# Mutating a minibinder against a Clostridium DUF3990 domain-containing protein

Target, a DUF3990 domain-containing protein from Clostridium: MTIKPLSSFNDELLKIYHGSFTEIPYPEIRTHRYTKDFSWGFYCTKIQAQAEKWASKFISPIVNVYSVKDLESLNVKHFDDYCDEWLDFVVHCRNGGTHTYDVVIGPMADDTIYEYISAYMQNKMNKEKFFKLMKFKYPTHQISFHSIQALATIKFIGSYKVEDTD

Starting minibinder: MTLAELARLADAIMEGSGHFDPSAVPFETPEELREFLRLVGFREDVVRRFVAAFAEYLRRKEQ

Predicted complex (target, then binder):
Amino acid sequence: MTIKPLSSFNDELLKIYHGSFTEIPYPEIRTHRYTKDFSWGFYCTKIQAQAEKWASKFISPIVNVYSVKDLESLNVKHFDDYCDEWLDFVVHCRNGGTHTYDVVIGPMADDTIYEYISAYMQNKMNKEKFFKLMKFKYPTHQISFHSIQALATIKFIGSYKVEDTD
Amino acid sequence: MTLAELARLADAIMEGSGHFDPSAVPFETPEELREFLRLVGFREDVVRRFVAAFAEYLRRKEQ
Repeated sequence: MTIKPLSSFNDELLKIYHGSFTEIPYPEIRTHRYTKDFSWGFYCTKIQAQAEKWASKFISPIVNVYSVKDLESLNVKHFDDYCDEWLDFVVHCRNGGTHTYDVVIGPMADDTIYEYISAYMQNKMNKEKFFKLMKFKYPTHQISFHSIQALATIKFIGSYKVEDTD
Repeated sequence: MTLAELARLADAIMEGSGHFDPSAVPFETPEELREFLRLVGFREDVVRRFVAAFAEYLRRKEQ
């Protein structure tokens, strides 16, 4: 499956996916005592296999599918790849820092990358070593929605249960 | 708590990236986490792995 850049959304519906144990027709943003790569928000991916991997941690693995449009009027931050700016932003957010973007798009920290980020934050690894390790990582994607205006750009179009033949 | 709220809490504990972060767990004991993960419907091998990681986190935090 070819994954289209989110910036190509004008006349095309961009599908994004959210793995869960249940259908979520009306996603919400809730604050918790901890934060994520891009701070508190509703997180999706355009990489279907990523969402299915997450869903597969549940007995009932459900992938929610949404369409996205009308991002042009929003404050959107887009990271093209793992880079210094992305790393600094992720560290800022995981330390409880805030931002004013409606939508943030970029790569994600999976289990292995998270370990590298943790080592960097503890001064056990420098940026040079971090990015050397990143050369061997497969592409990832996340898009996070941080305001009611941002959530208004997505529309629930359905869900499906993850199957072995999928 | 609704199913949607359970899903959002499970996502928050697991991070959007799929990494389990024990410091994000809003419970005080490993048994509370186990009960929550089973209620949400995580597979048992996942439950055991996450509960063990949380218990180790709590032990190190106390020392």

All structures and outcomes below are computed predictions that have not been checked by experiment.

## Design 1

Is the binder change V40→I + R43→H expected to raise or lower affinity? Neither, so the starting design remains the current lead.

In helix 2, I40 keeps valine's contact with target F21 but loses target F58. In the following loop, H43 gives up arginine's hydrogen bond to the target's S56 backbone but keeps the backbone-to-backbone bond with target K57. That bond needs no particular side chain, which may explain the tolerance.

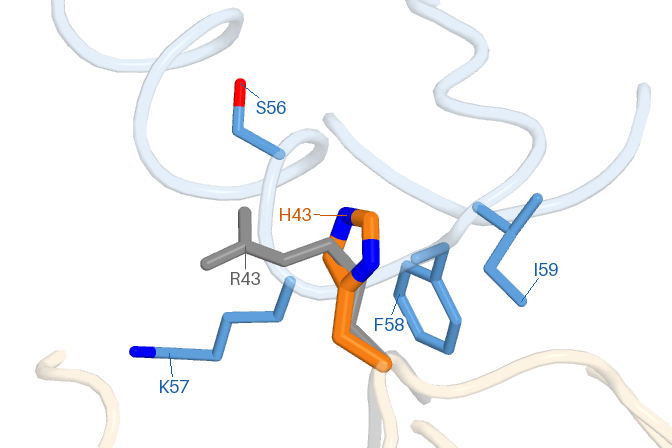
R43→H beside target S56, K57, F58 and I59, with the old side chain gray, the new one orange and target residues blue. Throughout, dashed lines are the polar contacts of just the one model drawn; the discussion ignores those that don't recur across predictions.

## Design 2

Does L3→F + V25→N make a better, worse or equivalent binder? It is predicted to be equivalent, and the lead stands.

In helix 1, the F3 ring rests against target F21, which leucine only grazed. Loop residue 25 loses its backbone hydrogen bond to target R33, and binder H19 leaves target D111. These changes may offset one another or simply matter little.

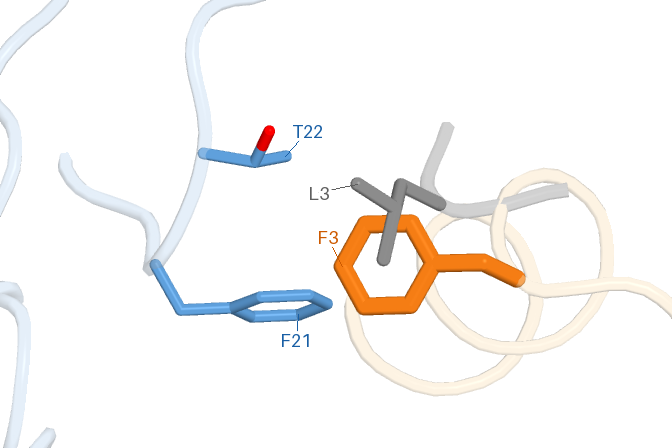
L3→F beside target F21 and T22.

## Design 3

Does the L3→I + R43→T variant bind less well than the current lead? No, it is predicted to bind about as well, and is not kept.

I3 makes no lasting target contact. T43 loses the hydrogen bond to target S56, yet retains the backbone bond to target K57 and still lies against target F58 and I59. Arginine's length and charge appear dispensable here.

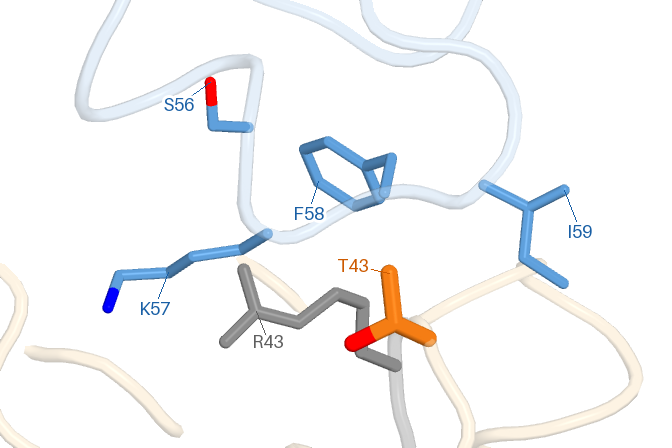
R43→T beside target S56, K57, F58 and I59.

## Design 4

True or false: L9→A + A12→L + P26→F binds less tightly than the current lead. False; predicted binding is roughly equal, and the lead is unchanged.

Neither A9 in helix 1 nor F26 in the loop holds on to the target. L12 touches target H32 just as alanine did, so extra hydrophobic bulk seems to add little there.

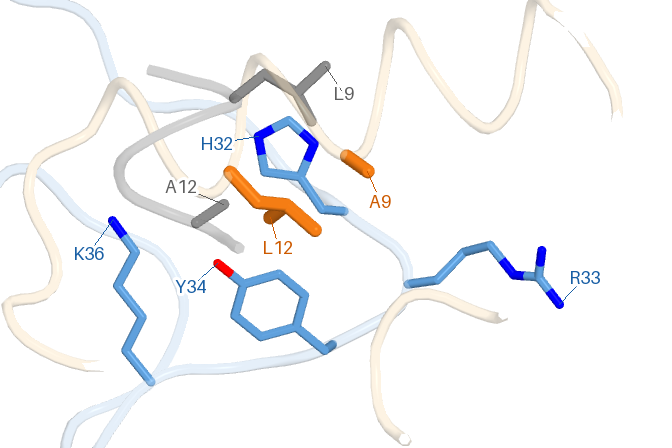
A12→L and L9→A with target H32, R33, Y34 and K36.

## Design 5

Is H19→N + V25→T expected to enhance or reduce affinity? It is expected to do neither, and both mutations are dropped.

Loop residue H19 lay against target D111 and Y114, whereas the N19 amide hydrogen-bonds to the target backbone at A109 and D111. T25 loses the backbone bond to target R33. New hydrogen bonds must displace bonds to water, which may limit their benefit.

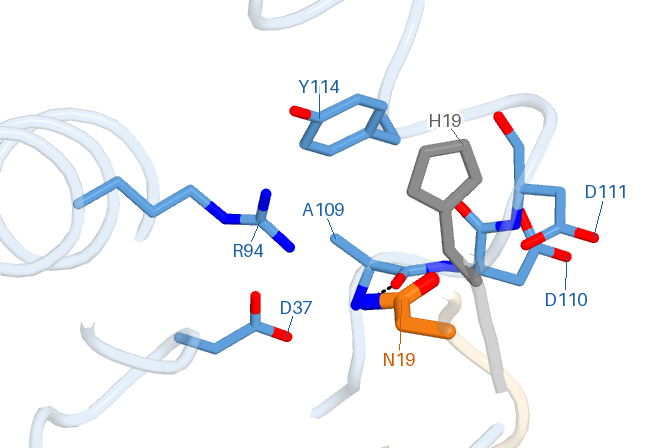
H19→N with target A109, D110, D111 and Y114.

## Design 6

Is V40→Y + F42→W a better, worse or equivalent binder? Worse, by prediction, so the lead stays.

In the lead, V40 nestles against target F21 and F58, and loop residue F42 against target K57 and F58. The variant cannot be placed reliably on the target. The larger rings may crowd this patch, though this pair alone cannot show which is responsible.

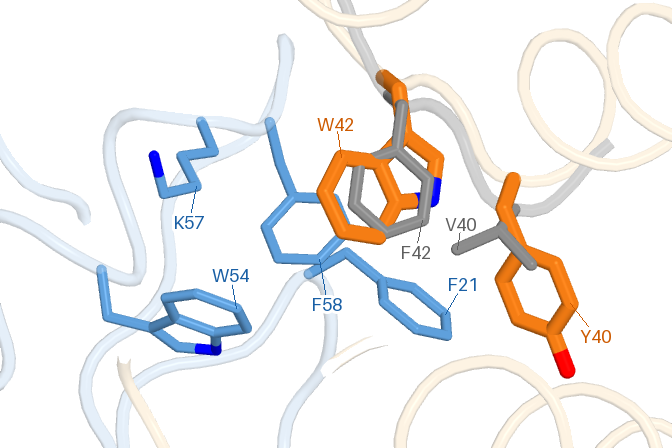
F42→W and V40→Y with target F21, W54, K57 and F58.

## Design 7

Does L3→F + F42→W + R43→K bind less well than the current lead? No, modelled binding is about the same, and nothing is carried forward.

F3 finds no stable partner this time. K43 preserves arginine's contacts and adds a salt bridge to target D164, without evident net benefit. W42 meets target K57 and F58 as phenylalanine did, suggesting that Y40 was the main difficulty in design 6.

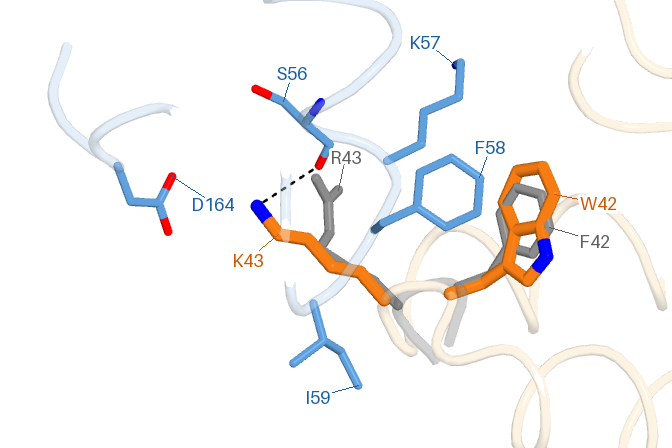
R43→K and F42→W with target S56, K57, F58, I59 and D164.

## Design 8

True or false: A12→D + E15→D binds less tightly than the current lead. False; it is predicted to bind more tightly and becomes the lead.

Loop residue E15 only brushed target K36 and W54, but the shorter D15 forms a salt bridge with target R94. D12 sits loosely near target R30, H32 and K36, and binder M14 gains a backbone hydrogen bond to target K36. Well-placed carboxylates plausibly suit this basic region, though neither mutation is tested alone.

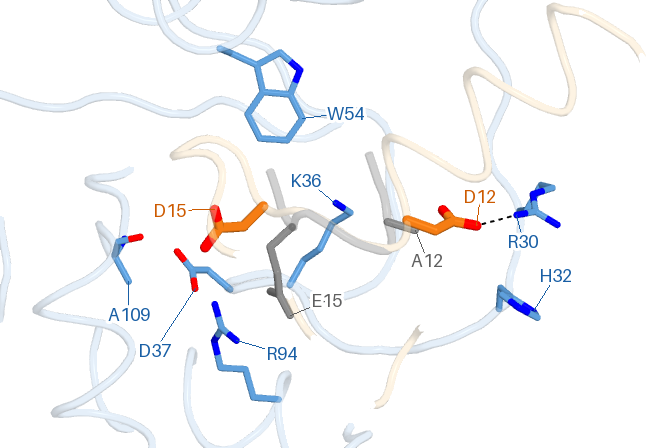
E15→D and A12→D with target R30, H32, K36, W54 and R94.

## Design 9

Is L3→T + S23→A expected to be affinity-enhancing or affinity-reducing? It is expected to be enhancing, and both mutations join the lead.

T3 settles against target F21 and T22, which leucine hardly reached. In the loop, A23 contacts target Y34, whereas serine had no consistent partner. Each new side chain can offer a methyl group to an aromatic ring, so either or both may help.

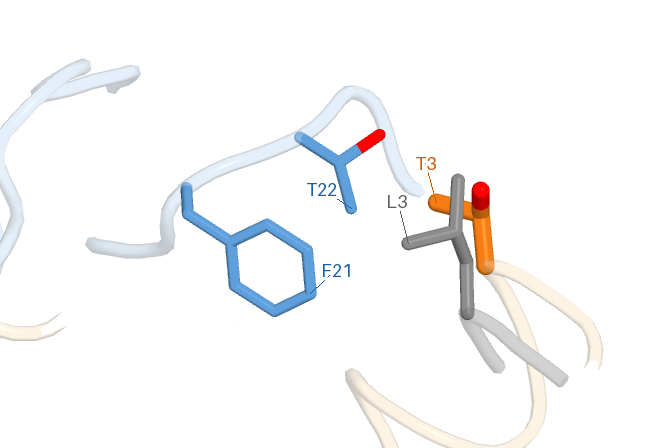
L3→T beside target F21 and T22.

## Design 10

How does D11→N + D21→E compare: better, worse or equivalent? Computed binding is equivalent, and the lead holds.

In helix 1, N11 loses aspartate's hydrogen bond to target H18, keeps the backbone bond to target K36 and meets target W54. Loop residue D21 only skimmed target Y34, while the longer E21 forms a salt bridge with target R94 and a hydrogen bond with target Y114. Gains and losses may cancel.

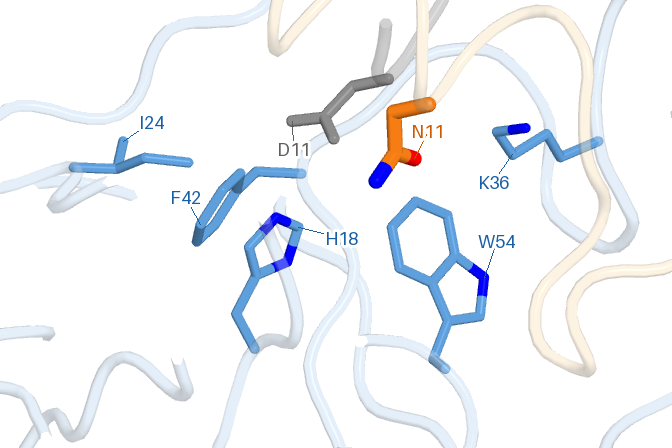
D11→N with target H18, K36 and W54.

## Design 11

Does D21→M + F42→I bind less well than the current lead? Yes, it is predicted to bind far less well, and is discarded.

M21 leans on target Y34, I42 still touches target K57 and F58, and binder R43 loses target F58. These modest changes do not explain so large a drop. Removing the ring at 42 or the charge at 21 could be responsible.

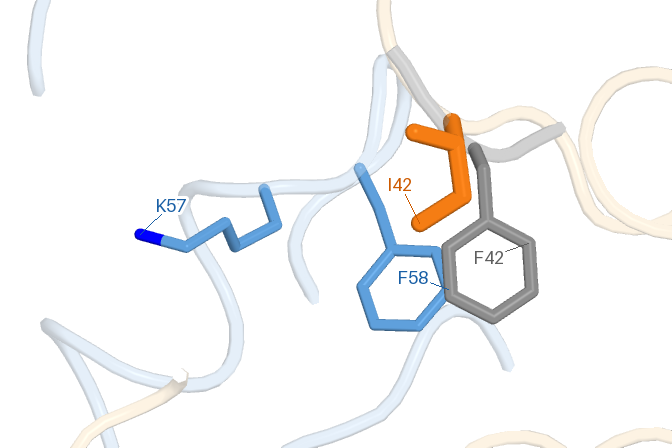
F42→I beside target K57 and F58.

## Design 12

True or false: T3→R + D15→H + V40→Q binds less tightly than the current lead. True; predicted binding is far weaker, and the lead is retained.

No dependable bound arrangement emerges. H15 removes the carboxylate that paired with target R94, Q40 brings a polar amide to the position facing target F21 and F58, and R3 replaces a compact contact with a long, charged chain. Any of these could contribute.

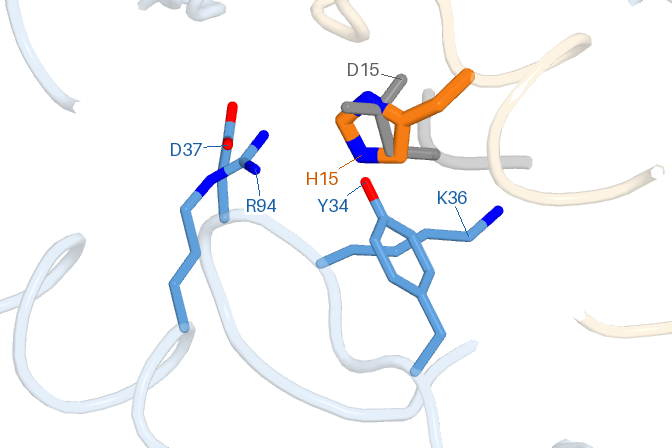
D15→H with target Y34, K36, D37 and R94.

## Design 13

Is D21→F + V40→R expected to raise or lower affinity? It is expected to lower it greatly, so neither mutation is kept.

The binder's placement is again uncertain. Arginine at 40 probably fits poorly where valine met the target's F21 and F58 rings. However, as in design 11, binder D21 also becomes hydrophobic, so the causes cannot be separated.

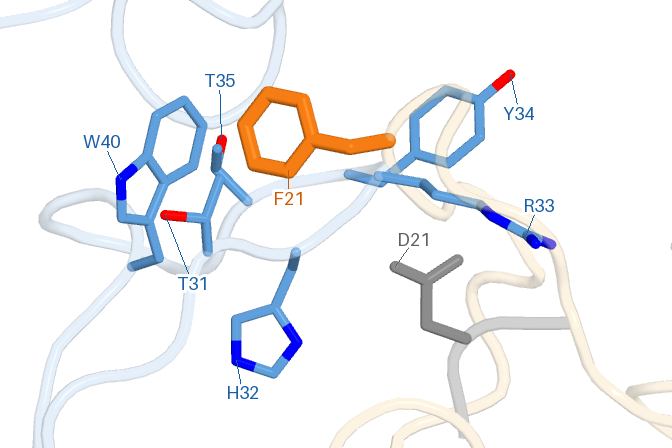
D21→F laid onto the earlier design's pose, with target H32, R33, Y34 and T35.

## Design 14

Does A7→I + A23→G give a better, worse or equivalent binder? A worse one in the model, leaving the lead in place.

In helix 1, I7 extends beyond target F21 to T22 and I24. Meanwhile binder T3 loses target T22, and binder R8 loses its salt bridge to target E28, suggesting that the bulk shifts the helix. G23 also gives up the contact with target Y34 and may loosen the loop.

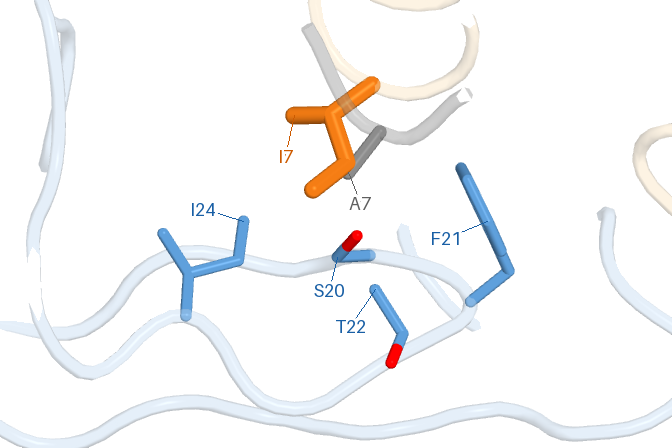
A7→I with target S20, F21, T22 and I24.

## Design 15

Does G41→T + R43→M bind less well than the current lead? Yes, much less well by prediction, and it is set aside.

In the lead, G41 and R43 pair backbone to backbone with target I59 and K57, respectively. The variant has no trustworthy docked position. Since position 43 accepted histidine, threonine and lysine, suspicion falls on losing glycine, which can adopt backbone angles that threonine disfavors.

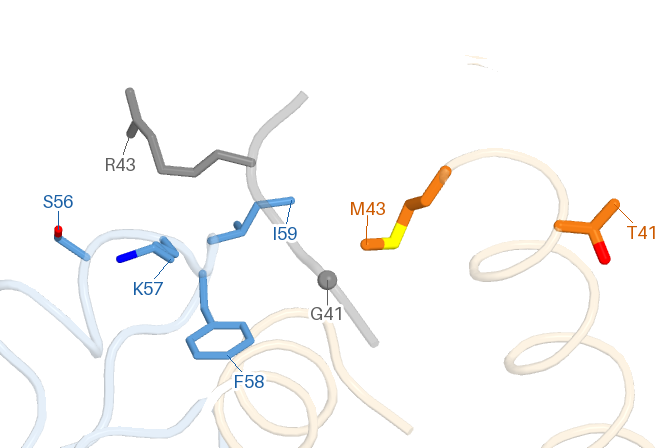
R43→M and G41→T laid onto the earlier design's pose, with target S56, K57, F58 and I59.

## Design 16

True or false: R43→W + V46→A binds less tightly than the current lead. True, it is predicted to bind less tightly, and the lead stands.

W43 keeps arginine's contacts and adds hydrogen bonds to the target backbone at S56 and F58. In helix 3, however, A46 no longer reaches target K57, and binder D12 slips off target H32. Uncovering the lysine's hydrocarbon stem may be the cost, though tryptophan's bulk could also matter.

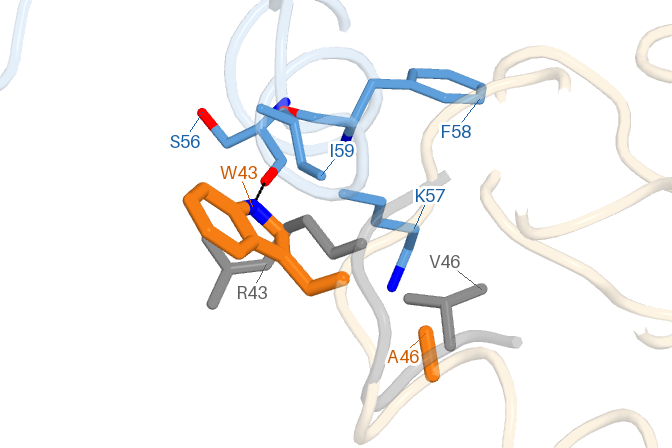
R43→W and V46→A with target S56, K57, F58 and I59.

## Design 17

Is L6→M + R8→L + G16→R expected to enhance or reduce affinity? It is expected to enhance it, and this design becomes the lead.

Where glycine made only glancing contact, loop residue R16 lies against target H18, Y43 and W54 and hydrogen-bonds to target H18 and the G19 backbone. Its flat, charged tip suits aromatic surroundings. L8 gives up the salt bridge to target E28 but removes a positive charge beside target R30. M6, like leucine, scarcely meets target F21. R16 looks the likeliest contributor, though it is not tested alone.

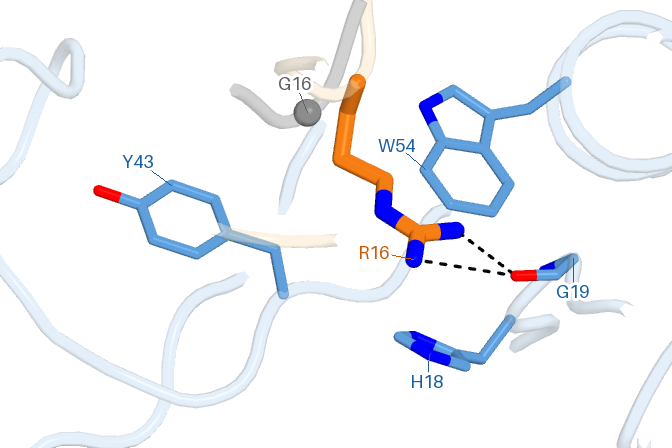
G16→R with target H18, G19, Y43 and W54.

## Design 18

Is E5→D + A10→Q + D12→S a better, worse or equivalent binder? It is predicted to be far worse, and is not adopted.

In helix 1, D5 gains a salt bridge to target R30, and Q10 presses against target F21 and F58, which alanine only brushed. Yet hydrogen bonds disappear between binder position 12 and target H32, binder D15 and target W54, and binder R16 and target H18. Glutamine may wedge into the aromatic patch, or the D12 carboxylate may be missed.

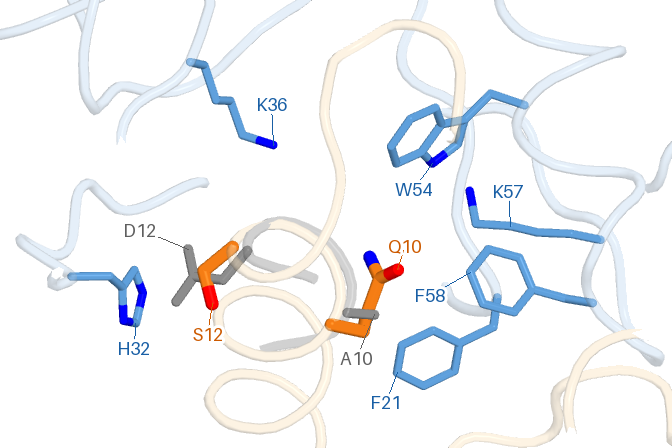
D12→S and A10→Q with target F21, H32, K36, W54 and F58.

## What this target wants from a binder

Design 17 is the best overall and is predicted to bind far better than the start. It carries L3→T + L6→M + R8→L + A12→D + E15→D + G16→R + S23→A.

Its sequence is: MTTAEMALLADDIMDRSGHFDPAAVPFETPEELREFLRLVGFREDVVRRFVAAFAEYLRRKEQ

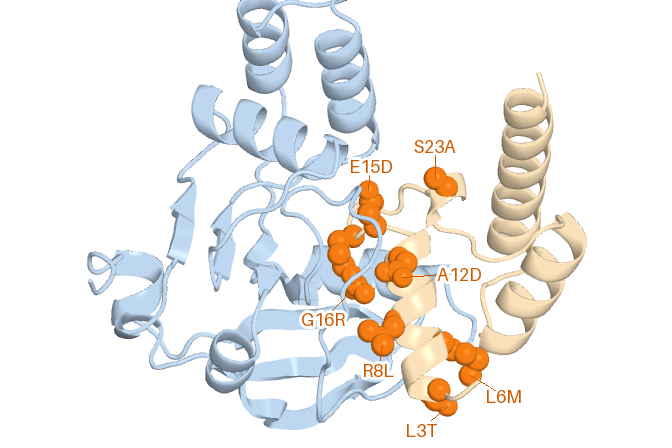
The final complex, with the target pale blue, the binder pale orange and side chains that differ from the start as orange spheres.

The predictions favor compact side chains around target F21, T22 and F58: threonine at binder position 3, alanine at 7 and 10, and valine or isoleucine at 40. Along target K57 to I59, they favor backbone pairing through binder G41 and position 43, supported by an aromatic ring at 42 and valine at 46. The side chain at 43 can vary.

Among the charged and polar contacts, they favor binder D12 by target H32, binder D15 by target R94, and binder R16 against target H18, Y43 and W54. An uncharged residue at binder position 8 appears to suit target R30, while binder M14 supplies a nonpolar contact with target W54 and F58.

They disfavor designs with large polar residues at 40, more bulk at 7 or 10, hydrophobic residues at 21, smaller residues at 23 or 46, or loss of G41, the ring at 42 or the aspartates at 12 and 15. Because every design combines mutations, each of these preferences remains an inference.